Engineer: The target is a head-tail adaptor protein from Silvanigrellales. Its site combines a helix near the amino terminus with neighbouring strands and loops, and the design is a 78-residue minibinder.

Target sequence: MNILEMMEDKQINIKILRQNPARFERGREIKGSANQFELIGFASPTKNNSSTQSQGAYSFTSLDIYTNEELLTDDNENTIADRVIINNKKYKILGCNFCHDFYISHGELEK

Starting binder sequence: GLTVERTIKTYYDEEKERTIVLDETIESDDNGNVIDTVVVTVYDKKGRVKYIYEVLLEKINGVDSTDAELTSYEYDDN

The two are predicted to dock like this:
């Protein structure tokens, strides 16, 4: 049983931008495909950010992102970090850890 | 007027031999403000708490927010 699916009516769609890496054949660069897809999950501000919420609009530089599927980071040889779009802001995925039944990823705002 | 609704659902996950309890409280007022607290507790086959996943979903003055926290426990069976 997937715990995030038990709360499906409370989850949001999280848009993922995934860029496959380029490869080289006979000295020519062949660009990898770019994909956009959605996952079901949550996003919340990273707890170690001391932000005072004195206004209705929030500006968070870091998010924790909870999904059922792994998000890609730059740590692997042949991967390009995923980007996540939330509230028209793009977050680069810097880390992704499996925590029991789901993944928790750390995203930082990309200008 | 404040309205409070609470729902408790219990599931048994036979494949992983665990019990999952979802405890949701929804508080709302006449101004469209909502606080929705979901606590998911996972028990192992011996009835001990393995982890707790808490999600807070709010709509306050038209602004949506989400906060989540995970607490895990490890047990020595001997």
């Amino acid at each position: 049983m997937n715990i995030l699916e038990m709360m499906e009516d409370k989850q949001i769609n999280i848009k993922i931008l995934r860029q496959n890496p380029a490869r080289f054949e006979r000295g020519r660069e062949i660009k990898g495909s770019a994909n956009q897809f959605e996952l079901i999950g949550f996003a919340s501000p990273t707890k170690n950010n001391s932000s005072t919420q004195s206004q209705g609009a929030y500006s968070f530089t870091s998010l924790d992102i909870y999904t059922n599927e792994e998000l890609l980071t730059d740590d692997n040889e042949n991967t390009i970090a995923d980007r996540v779009i939330i509230n028209n802001k793009k977050y680069k995925i810097l880390g992704c850890n499996f925590c029991h039944d789901f993944y928790i990823s750390h995203g930082e705002l990309e200008k | 007027g404040l309205t409070v609704e609470r729902t408790i659902k219990t599931y048994y996950d036979e494949e992983k031999e665990r019990t999952i309890v979802l405890d949701e409280t929804i508080e709302s007022d006449d101004n469209g403000n909502v606080i929705d607290t979901v606590v998911v507790t996972v028990y192992d086959k011996k009835g001990r708490v393995k982890y707790i996943y808490e999600v807070l979903l709010e709509k306050i003055n038209g602004v949506d927010s989400t906060d989540a926290e995970l607490t895990s426990y490890e047990y020595d069976d001997n």

How do the two meet?

Analyst: Every structure and binding outcome here is computed, with nothing measured. The binder lays its strands across the target's helix, covering Ile3, Leu4, Met6, Met7 and Lys10. Its fourth and fifth strands also reach the target's aromatic Phe42, Tyr66 and Phe102, and the loop carrying His100 and Asp101. Each round edits the best design so far, called the template, and is judged against it.

Engineer: The first round is L22V, in the binder's second strand. What happens?

Analyst: The variant is expected to be a weaker binder, so the starting design remains the template. Leu22 rests against the target's Met6, whereas with valine no reliable bound arrangement emerges. Valine is shorter and branches nearer the backbone, so it may fail to reach the methionine.

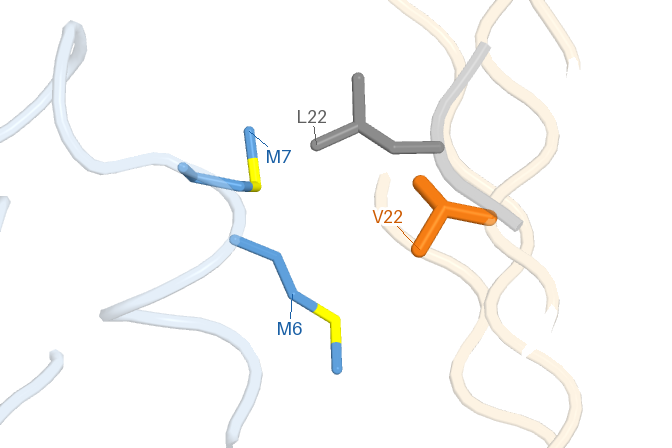
L22V beside target Met6 and Met7, with the old side chain in gray, the new one in orange and target residues in blue. Only one of the repeated predictions is pictured each time, with dashes for its possible hydrogen bonds; only those that persist from model to model count as bonds in the text.

Engineer: What about D67F, in the fifth strand?

Analyst: This is expected to be a much stronger binder, and it becomes the template. Asp67 only grazes the target's Ser44, and Phe67 only grazes Ser44 and Pro45, so the local contacts hardly explain so large a gain. Elsewhere, binder Ile20 picks up target Met1 and Ile3, while binder Arg18 loses its hydrogen bond to the Met1 backbone. A nonpolar ring may simply suit the neighbourhood of a proline better than a carboxylate does.

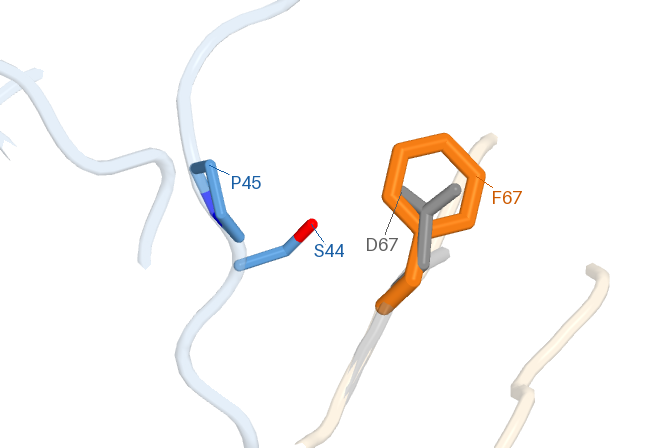
D67F with target Ser44 and Pro45.

Engineer: And E69K, further along that strand?

Analyst: A much weaker binder is expected, and Glu69 stays. The glutamate forms a salt bridge with the target's Lys47, while lysine merely brushes target Tyr66. Reversing the charge probably turns an attraction into a repulsion.

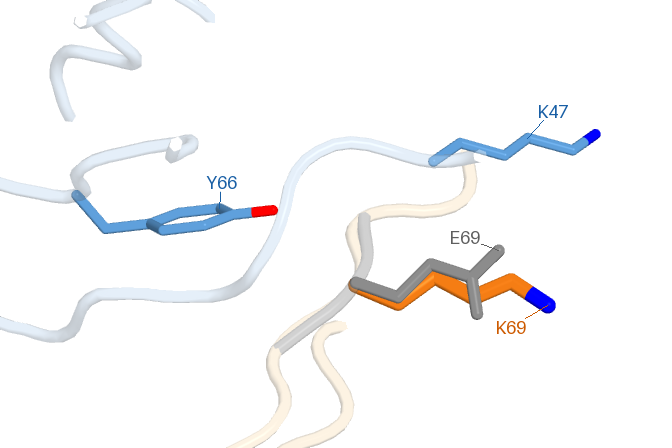
E69K with target Lys47 and Tyr66.

Engineer: How does V55I, in the fourth strand, fare?

Analyst: Predicted binding is about the same, so the template keeps valine. Both side chains sit against the target's Met7 and Phe42. Despite some contact shifts elsewhere, the extra carbon seems to be accommodated without adding anything useful.

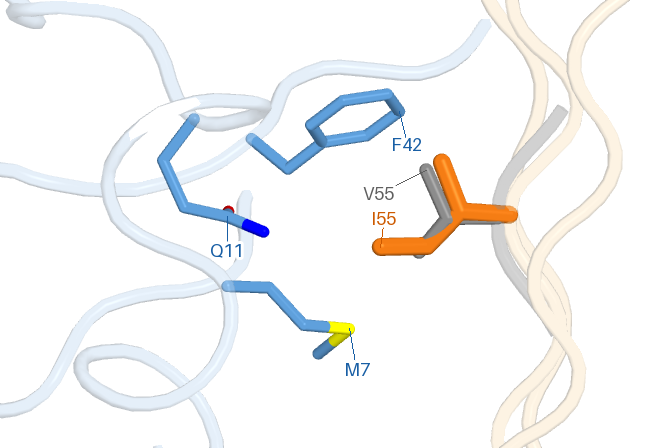
V55I with target Met7, Gln11 and Phe42.

Engineer: What does Y51S do in the same strand?

Analyst: It is expected to make a far weaker binder and is dropped. Tyr51 lies against the target's His100 and Asp101 and hydrogen bonds to the aspartate. Serine holds no lasting contact, and binder Leu70 also loses target His100 and Phe102. Serine still has a hydroxyl, but presumably the ring is needed to carry that group to the loop and to supply packing surface.

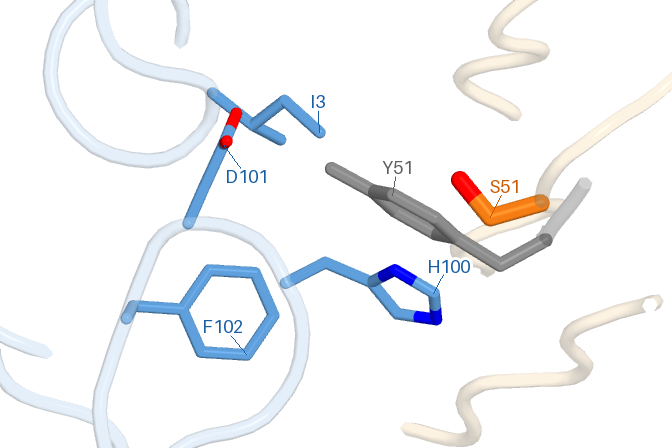
Y51S with target Ile3, His100, Asp101 and Phe102.

Engineer: Next is D36F, in the third strand. What is the result?

Analyst: The expectation is a much weaker binder, so Asp36 is retained. It makes a salt bridge with the target's Lys10, and the phenylalanine variant cannot be placed on the target with confidence. Losing the lysine's charge partner is a likely cause, though the added bulk could also matter.

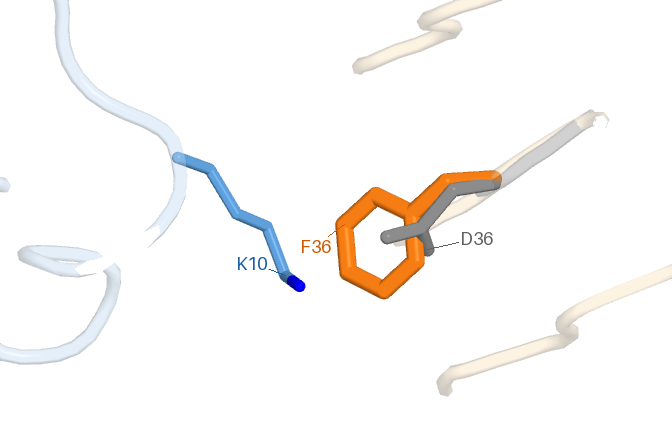
D36F near target Lys10, with the variant laid onto the template's pose.

Engineer: What comes of Y53L, in the fourth strand?

Analyst: This variant is expected to be a far weaker binder, and the template stands. Tyr53 spans the target's Leu4, Met7, Phe42, Tyr66 and Phe102, linking the helix to the aromatic patch. With leucine, the modelled complex is uncertain. In this template, the smaller side chain may leave too much of that space unfilled.

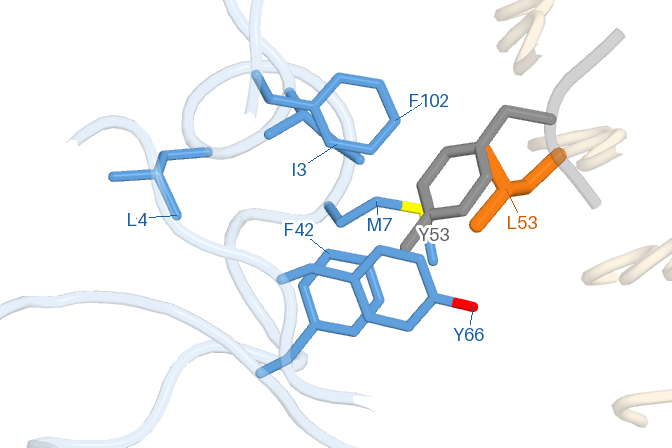
Y53L with target Ile3, Leu4, Met7, Phe42, Tyr66 and Phe102.

Engineer: And V38A, back in the third strand?

Analyst: It too is expected to be a much weaker binder, so valine stays. Val38 nestles against the target's Met7 and Lys10, and the alanine variant has no dependable docking. Lysine has a long hydrocarbon stem beneath its charge, and valine's two methyl groups probably cover that stem and the methionine in a way alanine cannot.

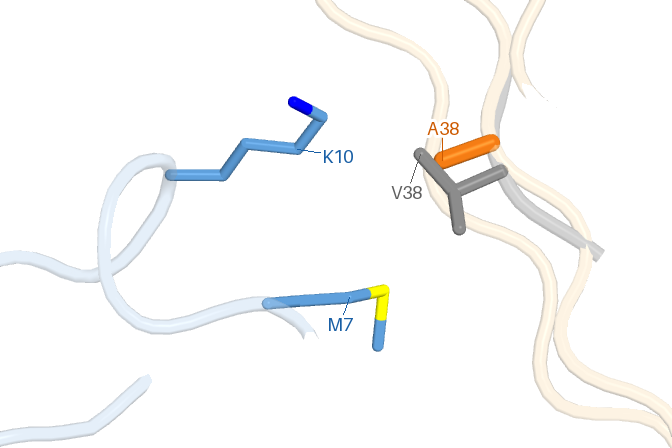
V38A with target Met7 and Lys10.

Engineer: Where does L57Y, in the fourth strand, come out?

Analyst: Far weaker binding is predicted, and the edit is set aside. Leu57 leans on the target's Lys10, but tyrosine keeps no consistent contact with the target. Although larger, its rigid ring may be unable to lie where leucine does.

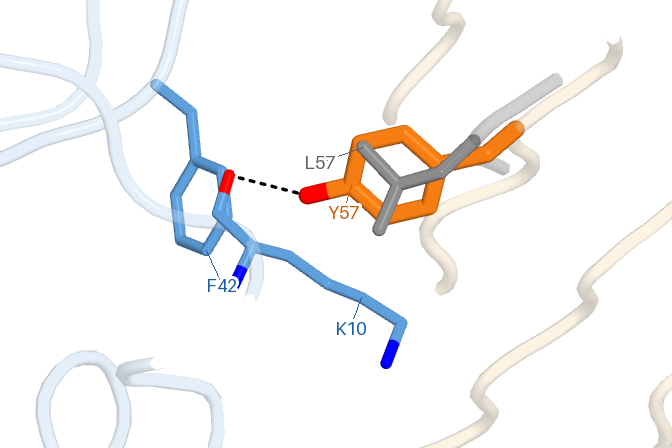
L57Y with target Lys10 and Phe42.

Engineer: What happens with V55Y?

Analyst: The result is expected to be a much weaker binder, leaving Val55 in place. Valine fits against target Met7 and Phe42, while tyrosine yields no trustworthy complex. Since isoleucine is tolerated, this spot appears to accept a modest aliphatic side chain but not a large ring with a polar tip.

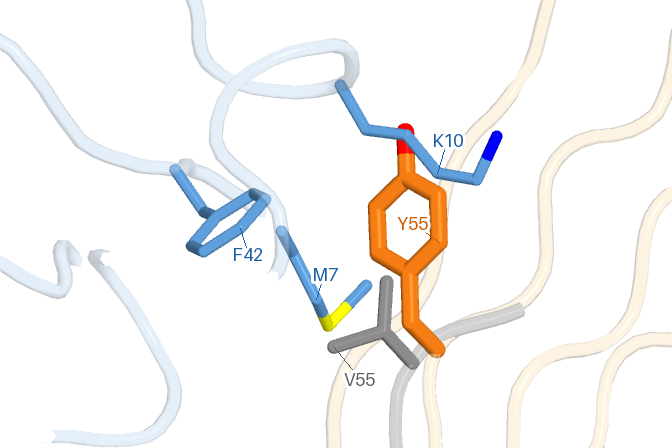
V55Y with target Met7, Lys10 and Phe42.

Engineer: How about A68Y, in the fifth strand?

Analyst: Here a far weaker binder is expected, so the edit is not kept. Ala68 touches the target's Tyr66, and its backbone hydrogen bonds to target Ser44 and Tyr66. How the tyrosine variant would sit is unresolved. With the backbone so close to the target, a bulky ring could force the surfaces apart.

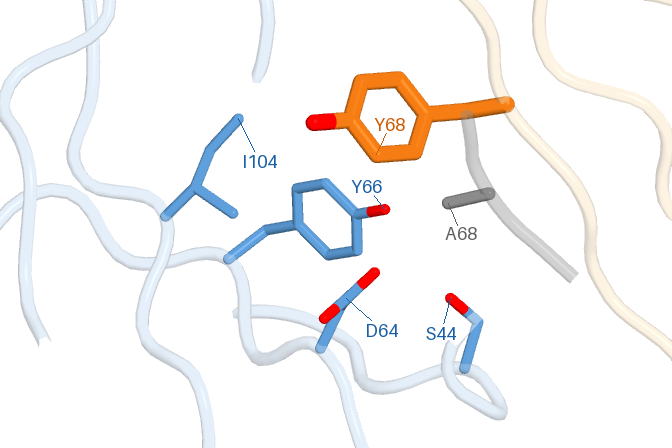
A68Y with target Ser44, Asp64, Tyr66 and Ile104.

Engineer: What is the effect of D64S, also in the binder's fifth strand?

Analyst: It is expected to bind about equally well, and the template is unchanged. Neither aspartate nor serine has a persistent target contact here, which probably explains why removing this charge matters so little.

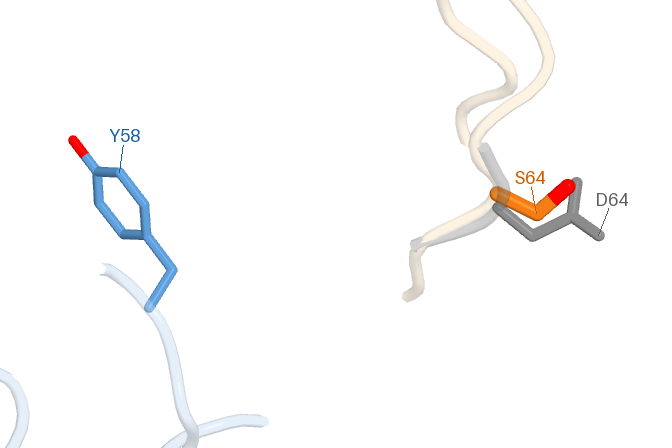
D64S with target Tyr58.

Engineer: And A68V?

Analyst: That is expected to be a stronger binder, making D67F/A68V the template. Where alanine packs only against target Tyr66, valine also reaches Phe42 and Ser44. The backbone hydrogen bond to Ser44 survives, though the one to Tyr66 does not. Nearby, binder Tyr51 gains target Phe102 and binder Tyr53 gains target Ile3, while binder Leu70 loses target Ile104. Valine plausibly fills a space that alanine underfills and tyrosine overfills.

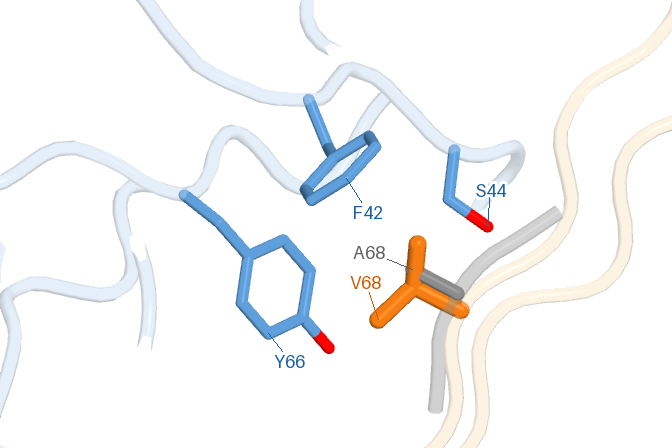
A68V with target Phe42, Ser44 and Tyr66.

Engineer: What does F67A do to this template?

Analyst: A much weaker binder is the expected result, so Phe67 carries forward. The ring now rests on the target's Pro45, whereas alanine only skims Ser44. Binder Lys50 and Tyr51 also lose packing around target His100, Asp101 and Phe102. Since alanine is uncharged too, the benefit of D67F likely involves the ring itself, beyond the removal of a charge.

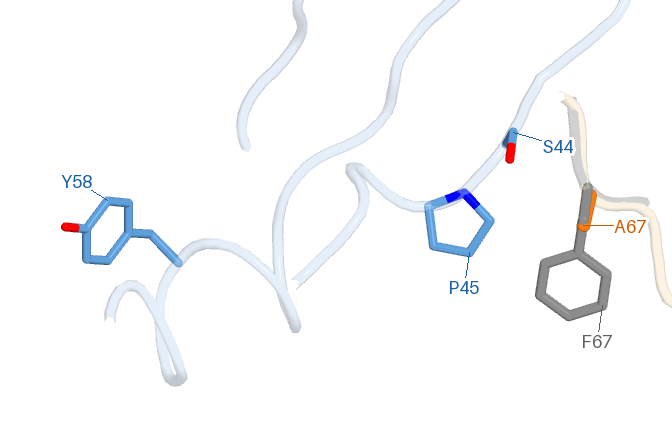
F67A with target Ser44, Pro45 and Tyr58.

Engineer: How does L70A, in the same strand, compare?

Analyst: It is expected to be a weaker binder, and leucine is kept. Leu70 packs against the target's His100 and Phe102, while alanine makes only glancing contact with Tyr66 and Ile104. Binder Lys50 and Tyr51 again lose packing, suggesting that leucine helps seat its neighbours against the loop.

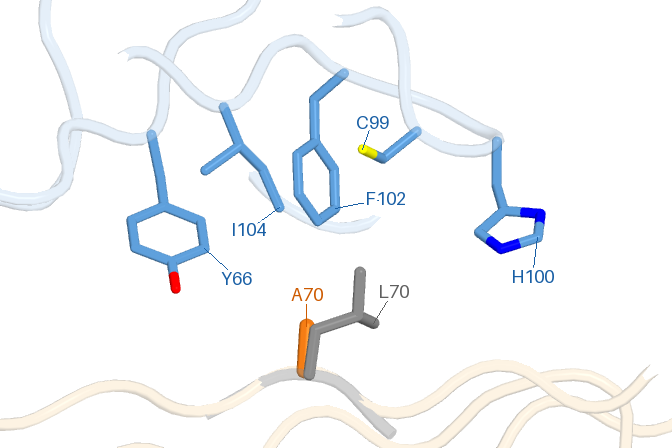
L70A with target Tyr66, Cys99, His100, Phe102 and Ile104.

Engineer: What about Y53L on the current template?

Analyst: Now it is expected to be a much stronger binder, and it joins the template. Leucine keeps the target's Tyr66 and Phe102 but gives up tyrosine's contacts with Ile3, Leu4, Met7 and Phe42. Binder Arg18 regains its hydrogen bond to the backbone of target Met1.

The only sequence difference from the earlier Y53L round is A68V, so the reversal depends on that edit. Perhaps Val68, by covering target Phe42, makes the large ring unnecessary and lets leucine settle more comfortably. The contacts alone do not explain the size of the gain.

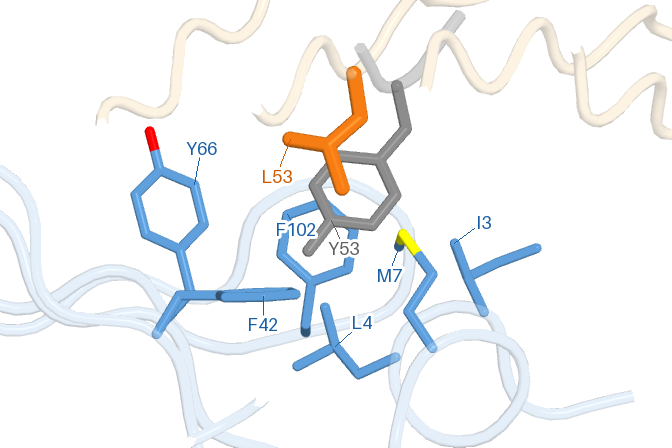
Y53L in the Val68 template, with target Ile3, Leu4, Met7, Phe42, Tyr66 and Phe102.

Engineer: Which design is best overall?

Analyst: Y53L/D67F/A68V is expected to be a far stronger binder than the starting design, and its interface is predicted with confidence.

Final binder sequence: GLTVERTIKTYYDEEKERTIVLDETIESDDNGNVIDTVVVTVYDKKGRVKYILEVLLEKINGVDSTFVELTSYEYDDN

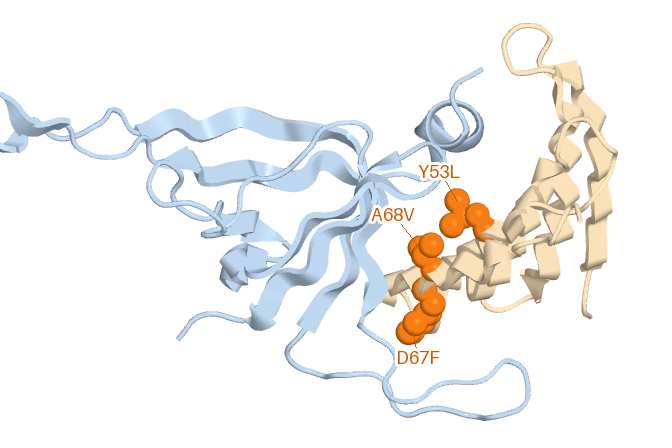
The whole final complex, with the target in pale blue, the binder in pale orange and the side chains of Y53L/D67F/A68V as orange spheres.

Engineer: So what does this target want from a binder?

Analyst: Along the target's helix, the predictions favor medium-sized aliphatic side chains: binder Leu22 on Met6, Val38 on Met7 and Lys10, Leu57 on Lys10, and valine or isoleucine at position 55 between Met7 and Phe42. They also favor keeping binder Asp36 opposite target Lys10, and binder Glu69, although its salt bridge to target Lys47 is not among the final contacts.

On the target's strands and loops, they favor binder Phe67 against Pro45, with Tyr51 and Leu70 around His100 and Phe102, and the tyrosine hydrogen bonding to Asp101. The aromatic patch is best served by binder Val68 together with Leu53, a leucine that helps only once the valine is present.

The predictions argue against tyrosine at binder positions 55, 57 and 68, phenylalanine at 36 and lysine at 69, and against trimming the side chains at 22, 38, 51, 67 and 70.